How can a binder grip a surface where long, positively charged side chains lie among aromatic rings? The charges need partners to replace the water they lose, while the rings need close nonpolar packing. Such a site occurs on our target, a peptidase inhibitor family I36 protein from Streptomyces, and the binder is a 123-residue nanobody. All structures here are computed, and the binding outcomes are judged from them, not measured.

Target sequence: MRKHTARAMLIAGAMTLTTLATATPSQAAPGCAANAVCLWTKANGGGQLYTWKGGYVDLPSQFTDHVGSFRANRSAGFIDWKGGTKACRTVRAGDYADNYQKSFGKLIDAVGDKC

Starting nanobody: EVQLVESGGGLVQPGGSLRLSCAASGFTFSDAFMSWVRQAPGKGLEWVATINYDGSDKDYVDSVKGRFTISRDNAKKSLYLQMNSLRAEDTAVYYCAAEPLDGPISPLGFGYRGQGTLVTVSS

This is the structural model for those sequences.
């Protein structure tokens, strides 16, 4: 049996140095269109938005290594290319992260339909 | 079954050092982002440090930079946190967290989390 599902909690509210434990989220991430994956350059749906609707796409340069949050309304693969070698993070419909820049969000180069 | 088991916590005086360990099983360790997060008494979770799957990229919260070092040994499926120059503010339960490439995502992007190990920094 699975022992634990790790949970990191988004926190709404004020910005302080003591809130470096992820996000005092000032607000929930904006909505995302059905059957799309939305990627933002900053945490909590901040900064620039890229709406991906399918197919393989190399992300625009401002998003490579700079995905700070996302919301997935369909499945996808988030892809990190490293010298022709692919690491692919499986993303499922319903997945989201309000503070993704401290994990795979800092590596993403491309998005595809699946890993 | 996924297990993350932290160890190495304890009571230490300010200025002291501790080395935390996390033994991982039940997933492909070398395909996972690994992090340390902590929870001070009465506070929420705070991200402390992250290391990518091959160890080539490390990042830290500003309050621990220069004092803490994250590392991993993929052959031993182990994650470490070397904590030097400890301060009272570092008192917390420290959790090992994992985001495997094919595992769950949480709102903070960490995936799985262990039971934690208590670090108390006090005179």
């Amino acid at each position: 049996m699975r022992k634990h599902t790790a949970r990191a909690m988004l926190i709404a509210g004020a910005m302080t140095l003591t809130t470096l434990a992820t996000a005092t989220p000032s607000q929930a991430a904006p909505g995302c269109a059905a059957n799309a994956v939305c990627l933002w350059t900053k945490a909590n749906g901040g900064g620039q938005l890229y709406t991906w609707k399918g197919g393989y796409v190399d992300l625009p340069s401002q998003f490579t290594d700079h995905v700070g949050s996302f919301r997935a309304n369909r499945s996808a693969g988030f892809i990190d290319w490293k010298g022709g070698t692919k690491a692919c993070r499986t993303v499922r419909a319903g997945d989201y992260a309000d503070n993704y820049q401290k994990s795979f969000g800092k590596l993403i180069d491309a998005v595809g339909d699946k890993c | 079954e996924v297990q993350l088991v932290e160890s190495g916590g304890g009571l230490v005086q300010p200025g002291g050092s501790l080395r935390l360990s996390c033994a991982a099983s039940g997933f492909t360790f070398s395909d996972a982002f690994m992090s340390w997060v902590r929870q001070a008494p009465g506070k929420g979770l705070e991200w402390v440090a992250t290391i990518n799957y091959d160890g080539s990229d490390k990042d830290y919260v500003d309050s621990v930079k220069g004092r803490f070092t994250i590392s991993r040994d993929n052959a031993k499926k182990s994650l470490y946190l070397q904590m030097n120059s400890l301060r009272a503010e570092d008192t917390a339960v420290y959790y090992c967290a994992a985001e495997p490439l094919d595992g769950p995502i949480s709102p903070l992007g960490f995936g799985y989390r262990g039971q934690g190990t208590l670090v108390t920094v006090s005179s």

Numbering is sequential along each chain, with no antibody scheme. At the start, the binder's CDR2 loop faces target K82 and K106, and its CDR3 loop lies across target R89 and its neighbours. Each design is made from, and compared with, the best design so far.

Q: Binder L101, in CDR3, packs against target R89 and F104, and its backbone hydrogen-bonds to R89 and T90. Binder L108 only grazes target N99. Is the L101G, L108I variant predicted to bind more strongly?

A: No, it is predicted to bind far more weakly, with no reliable pose. Glycine probably removes packing and loosens the loop, but the two mutations cannot be separated.

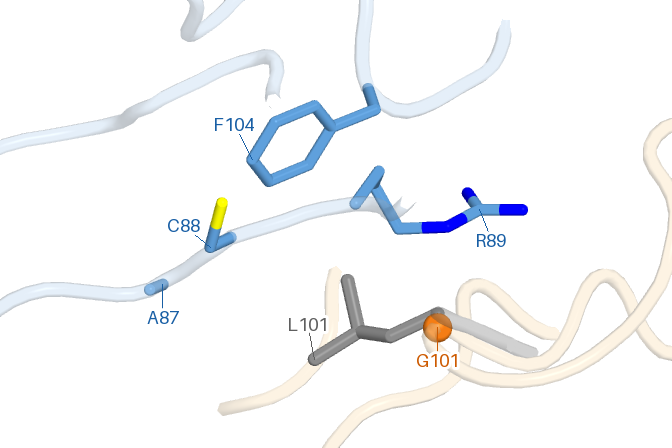
L101G beside target A87, C88, R89 and F104, with the old side chain gray, the new one orange and target residues blue. The close-ups each come from a single predicted structure, whose polar contacts are dashed; some don't hold up in repeat predictions, and the text doesn't count them.

Q: L101V puts a shorter, branched side chain where leucine meets target R89 and F104. Is the predicted effect beneficial, detrimental or neutral?

A: Detrimental. The binder's placement becomes uncertain. Being hydrophobic seems insufficient here, and leucine's reach or shape may matter.

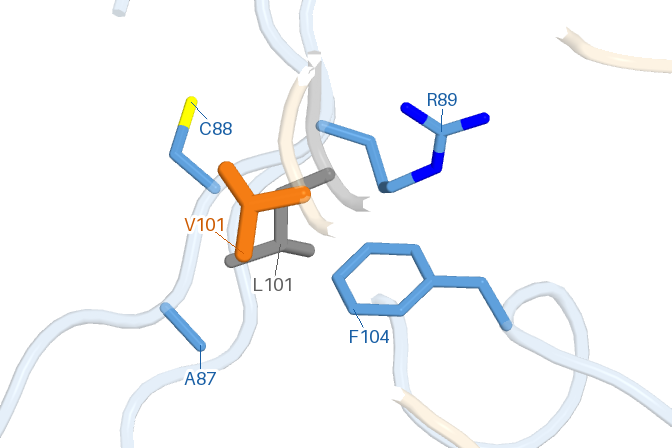
L101V beside target A87, C88, R89 and F104.

Q: In CDR3, binder I105 rests on target F70, R89 and D95, and the backbone of binder G109 hydrogen-bonds to target S103. What do I105Y and G109Y do to the modelled complex?

A: They weaken it greatly, and no dependable pose emerges. Either tyrosine could crowd the interface.

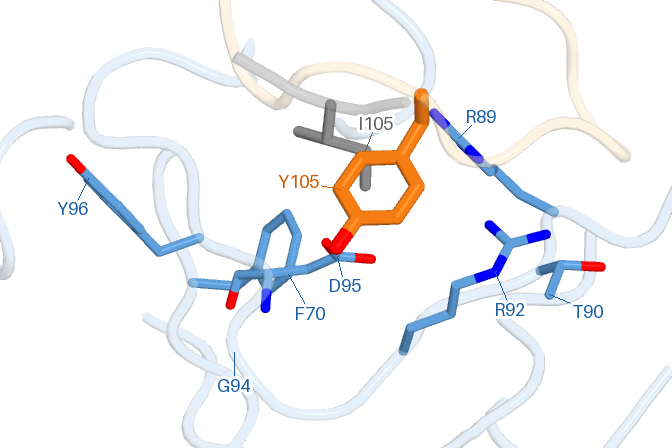
I105Y laid onto the earlier pose, near target F70, R89 and D95.

Q: Binder Y53, in CDR2, hydrogen-bonds to target D80 and packs against A87 and L107. Is Y53A, together with G109A beside target S103, expected to strengthen binding?

A: No, predicted binding is weaker and the pose is unsettled. The cause could be the lost ring, the methyl group added to CDR3, or both.

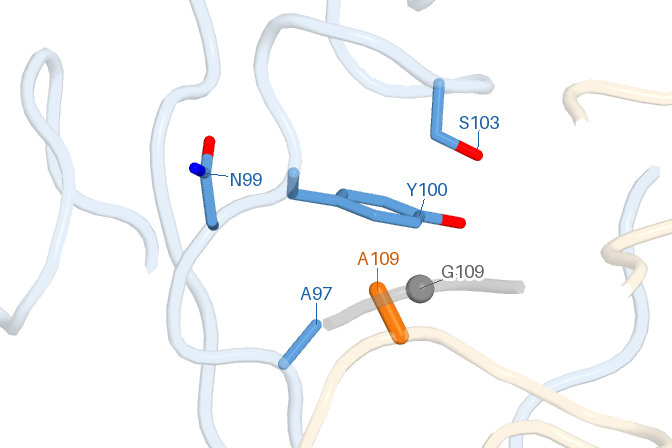
G109A beside target A97, N99, Y100 and S103.

Q: Binder E99, in CDR3, forms a salt bridge with target R89 and hydrogen bonds with Y100 and S103. Is E99T predicted to be beneficial, detrimental or neutral?

A: Detrimental, with no clear pose. Threonine is short and uncharged, so it probably leaves the arginine without its partner.

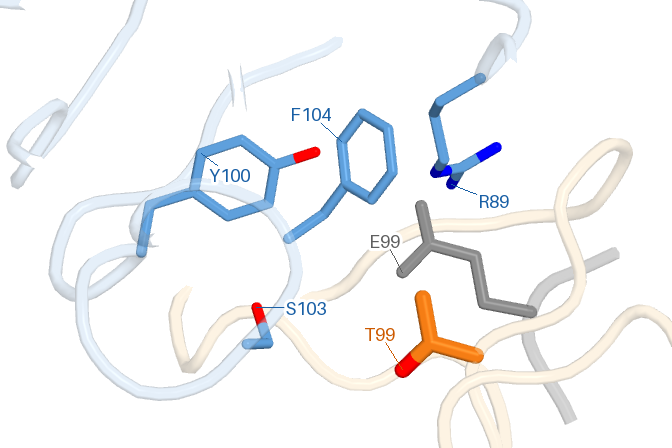
E99T beside target R89, Y100, S103 and F104.

Q: Binder N52, in CDR2, makes only slight contact with target K82 and L107. What does N52D do to the computed strength of the complex?

A: It strengthens it, and N52D is carried forward. The new aspartate forms a salt bridge with target K82, a likely gain from adding charge without bulk. The pose also shifts: binder E99 adds contacts with target Y100 and the F104 backbone, binder I105 reaches target A97, and binder L101 loses its hydrogen bond to target R89.

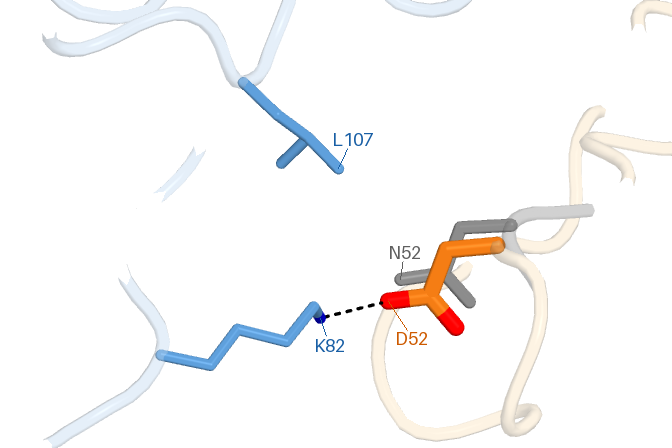
N52D beside target K82 and L107.

Q: Binder P107, in CDR3, lies against target Y96 and makes backbone hydrogen bonds with D98 and N99. Is the P107Y variant predicted to bind more strongly?

A: No, much more weakly. The tyrosine merely brushes target A97, D98 and N99, and binder I105 loses packing against target A97 and Y100, although the loop gains backbone bonds to target R89. Proline's rigid ring may hold CDR3 in a shape that fits.

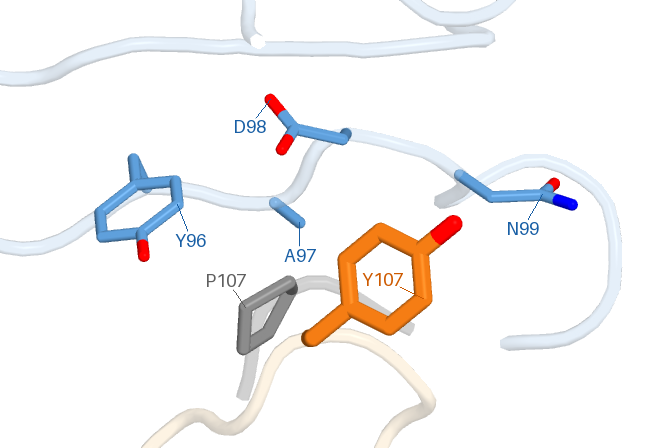
P107Y beside target Y96, A97, D98 and N99.

Q: Binder D54, in CDR2, originally paired with target K82 but now hardly reaches it. Is D54Q computed to be beneficial, detrimental or neutral?

A: Neutral, and it is not kept. Glutamine makes no lasting target contact. With binder D52 serving the lysine, this second charge seems dispensable.

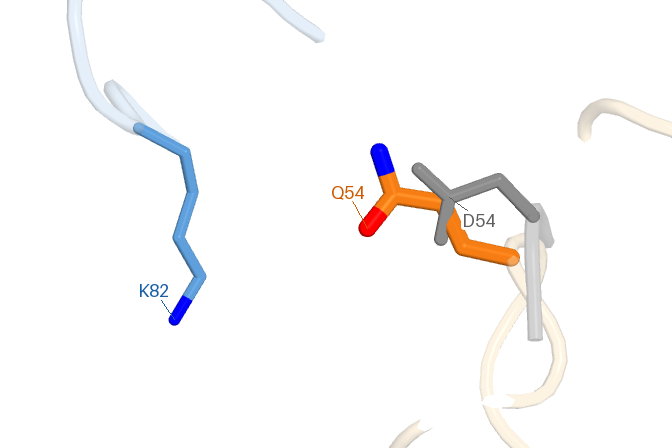
D54Q beside target K82.

Q: Binder I105 now packs against target F70, D95, A97 and Y100, and binder F110, also in CDR3, against target K102 and S103. What do I105L and F110L do to predicted binding?

A: They weaken it. Binder L105 keeps only target F70 and Y100, and binder L110 has no steady contact, though binder G109 regains its bond to target S103. Lost packing at either position could explain the result.

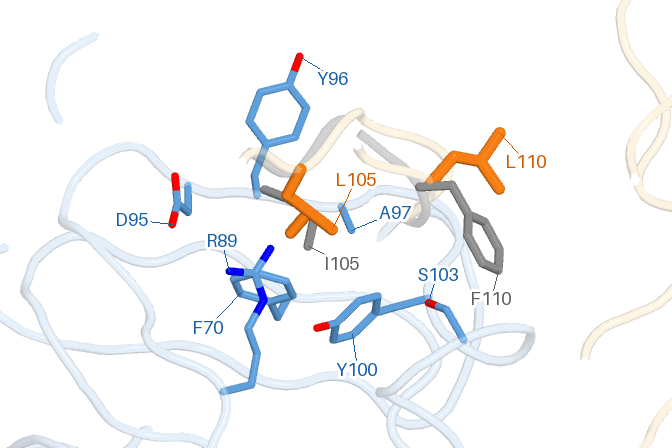
I105L and F110L near target F70, D95, A97, Y100 and S103.

Q: Binder P104, in CDR3, hydrogen-bonds to target R89 through its backbone. Is the P104Y variant expected to bind more strongly?

A: No, it is expected to bind far more weakly, and it cannot be placed reliably. Side-chain contacts do not explain this; proline may help shape the turn.

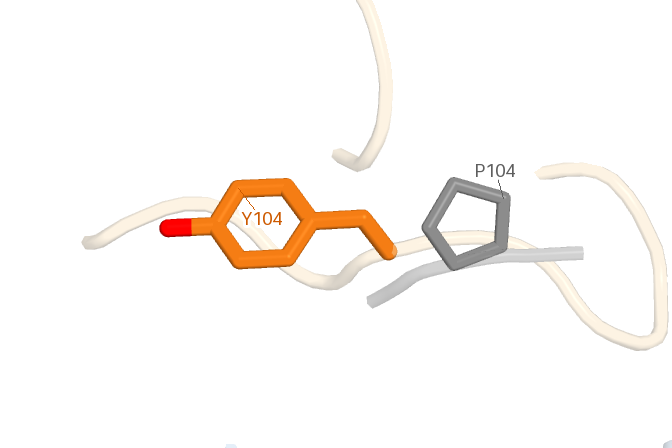
P104Y laid onto the earlier pose, with no target residue close enough to draw.

Q: I105N puts a polar amide where isoleucine meets target F70, D95, A97 and Y100. Is the predicted effect beneficial, detrimental or neutral?

A: Strongly detrimental, with no settled pose. An amide is costly to strip of water and probably finds little compensation beside these rings.

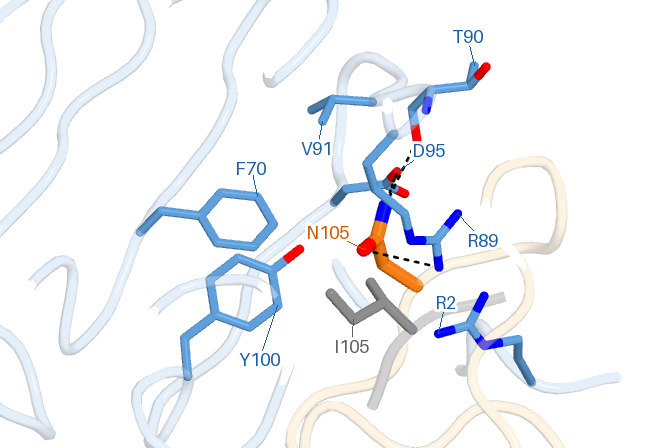
I105N near target F70, R89, V91, D95 and Y100.

Q: I105G removes the same side chain from beside target F70 and Y100. What does it do to the modelled complex?

A: It weakens it greatly, leaving the pose uncertain. Lost packing and a floppier loop are both plausible causes.

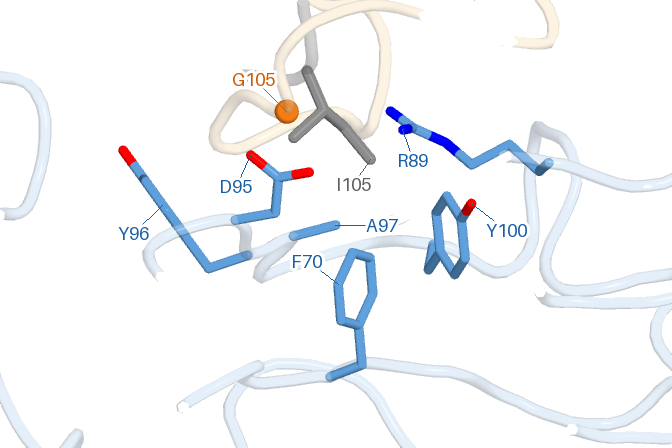
I105G near target F70, D95, A97 and Y100.

Q: Binder P107 contacts target Y96, D98 and N99, while binder G109 skims target A97, N99, Y100 and S103. Is the P107F, G109V variant predicted to bind more strongly?

A: No, far more weakly, and without a trustworthy pose. This echoes P107Y, although valine may also be too bulky to replace the glycine.

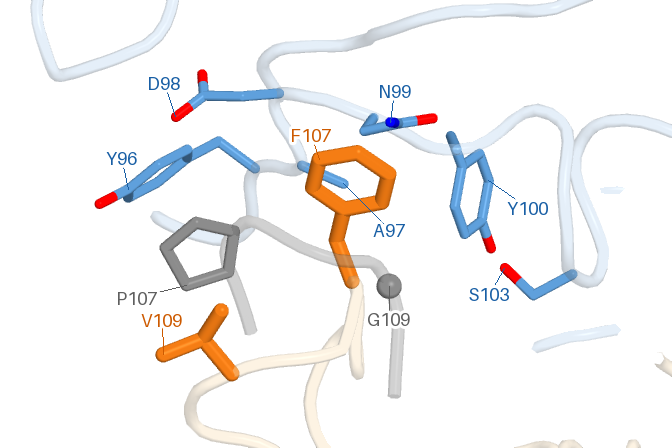
P107F and G109V laid onto the earlier pose, near target Y96, D98, N99 and S103.

Q: I105F offers an aromatic ring where isoleucine touches target F70, D95, A97 and Y100. Is it predicted to be beneficial, detrimental or neutral?

A: Beneficial, and I105F joins N52D. The ring packs against target F70, R89, V91, D95 and Y100, and its broad face probably fills the space better. Binder P100 gains a backbone bond to target R89, and binder P107 shifts its packing from target Y96 to D98. The earlier loss with I105Y may therefore reflect the hydroxyl or the accompanying G109Y more than ring size.

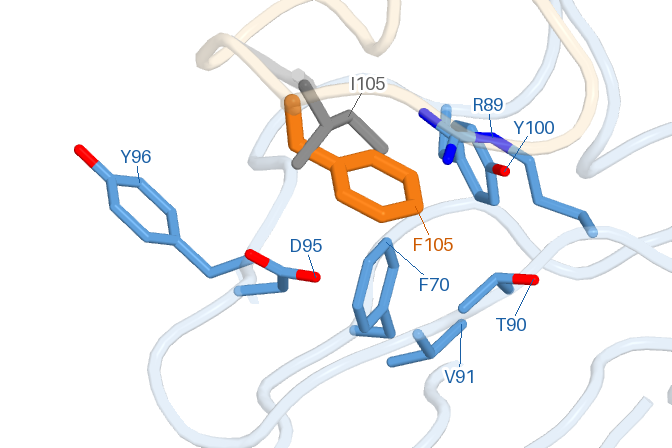
I105F beside target F70, R89, V91, D95 and Y100.

Q: P104E puts an acid at the binder position whose backbone bonds to target R89. What does it do to computed binding?

A: It weakens it sharply, and no convincing pose remains. A nearby arginine does not guarantee a useful salt bridge. As with P104Y, the likely cost is losing proline's hold on the backbone.

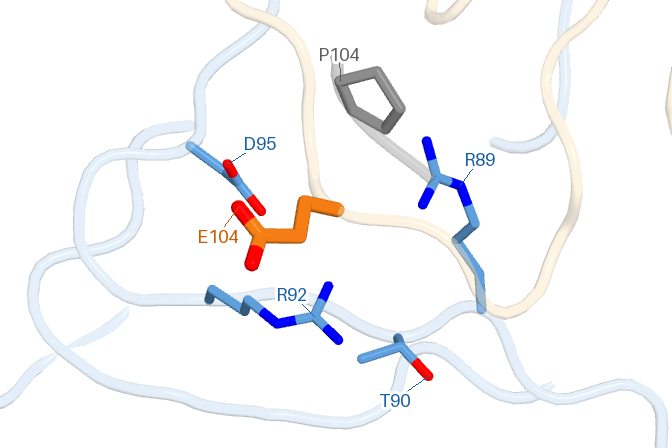
P104E laid onto the earlier pose, near target R89, T90, R92 and D95.

Q: Binder F33, in CDR1, packs against target S103, F104, K106 and L107. Binder S106, in CDR3, lightly touches target Y96 and A97. Is the F33L, S106G variant predicted to bind more strongly?

A: Yes, and both mutations are kept. The leucine retains target S103, F104 and L107, while the glycine makes no steady contact. Binder L108 and F110 gain contacts with target S103. However, binder D57 loses its salt bridge to target K106, and CDR3 loses some packing against target F104 and V91. These mixed changes do not clearly explain the gain, and neither mutation can be credited alone.

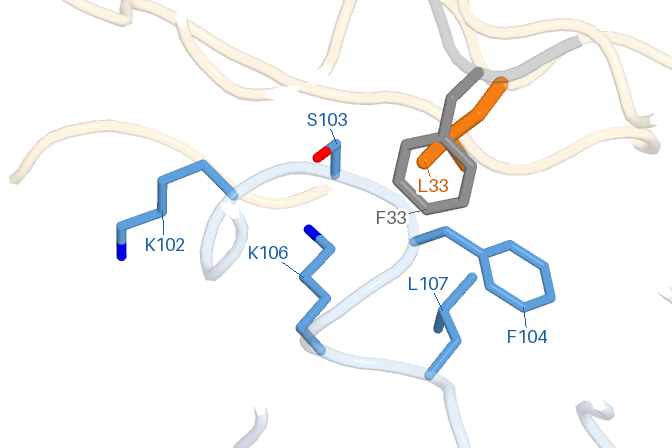
F33L beside target S103, F104, K106 and L107.

Q: Binder G109 grazes target N99, Y100 and S103, and binder F110 rests on that same serine. Is the predicted effect of G109M with F110E beneficial, detrimental or neutral?

A: Strongly detrimental, with no reliable placement. Methionine may crowd the loop, or glutamate may be a poor substitute for a packed ring.

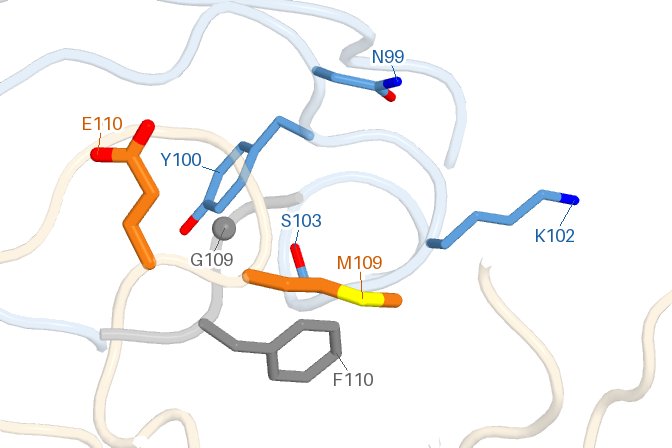
G109M and F110E laid onto the earlier pose, near target N99, Y100, K102 and S103.

Q: Binder Y53 now packs against target A87 and F104, and binder P104 still bonds to target R89. What do Y53H and P104D do to the modelled complex?

A: They weaken it greatly, and the pose is unresolved. The other replacements of this proline make P104D a suspect, but histidine may contribute.

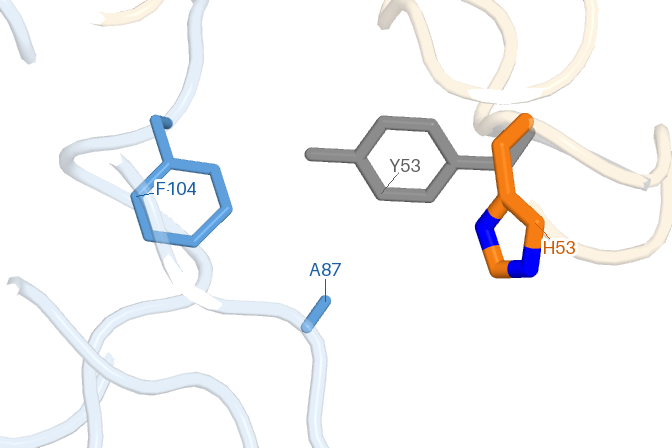
Y53H laid onto the earlier pose, near target A87 and F104.

Q: Binder F105 sits against target F70, R89, D95 and Y100. Is the reversion F105I expected to strengthen binding?

A: No, predicted binding is weaker. Isoleucine misses target Y100, and binder P100 loses its bond to target R89, though other CDR3 contacts appear. The ring again seems the better fit.

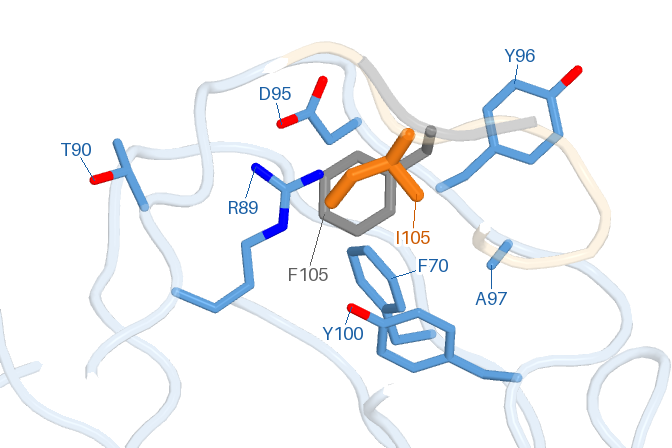
F105I beside target F70, R89, D95 and Y100.

The best design overall carries F33L, N52D, I105F and S106G, and it is predicted to bind far more strongly than the start, with a confidently modelled interface.

Final nanobody: EVQLVESGGGLVQPGGSLRLSCAASGFTFSDALMSWVRQAPGKGLEWVATIDYDGSDKDYVDSVKGRFTISRDNAKKSLYLQMNSLRAEDTAVYYCAAEPLDGPFGPLGFGYRGQGTLVTVSS

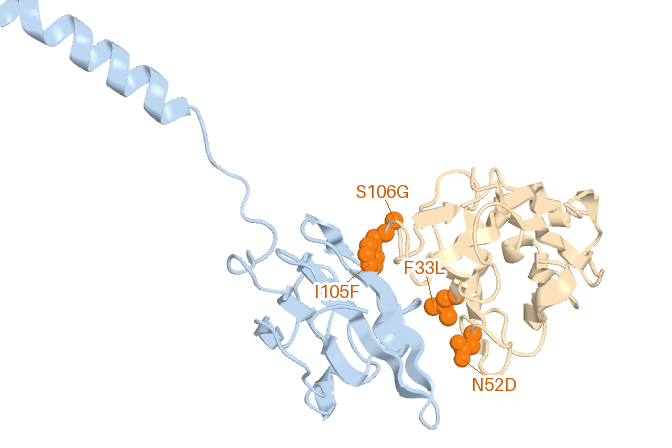
The whole final complex, with the target pale blue, the binder pale orange and side chains that differ from the start as orange spheres.

For this target, the predictions favor acids placed to meet its positive charges. In the final model, binder D52 and D57 pair with target K82, binder D59 with target K106, binder E99 with target R89, and binder D102 with target R92. Single mutations support the acids at 52 and 99; the others are inferred from contacts alone.

They also favor well-fitted nonpolar side chains on the binder: phenylalanine at 105, against target F70 and Y100, and leucine at 101. Prolines at binder 104 and 107 are preferred, probably because they shape a CDR3 whose backbone makes hydrogen bonds to the target. Binder L33 and G106 are supported only as a pair.

The predictions argue against replacing those prolines, shortening binder E99 or L101, or putting glycine or asparagine at 105. Keeping binder Y53, G109 and F110 is also prudent, although each was changed only alongside another mutation.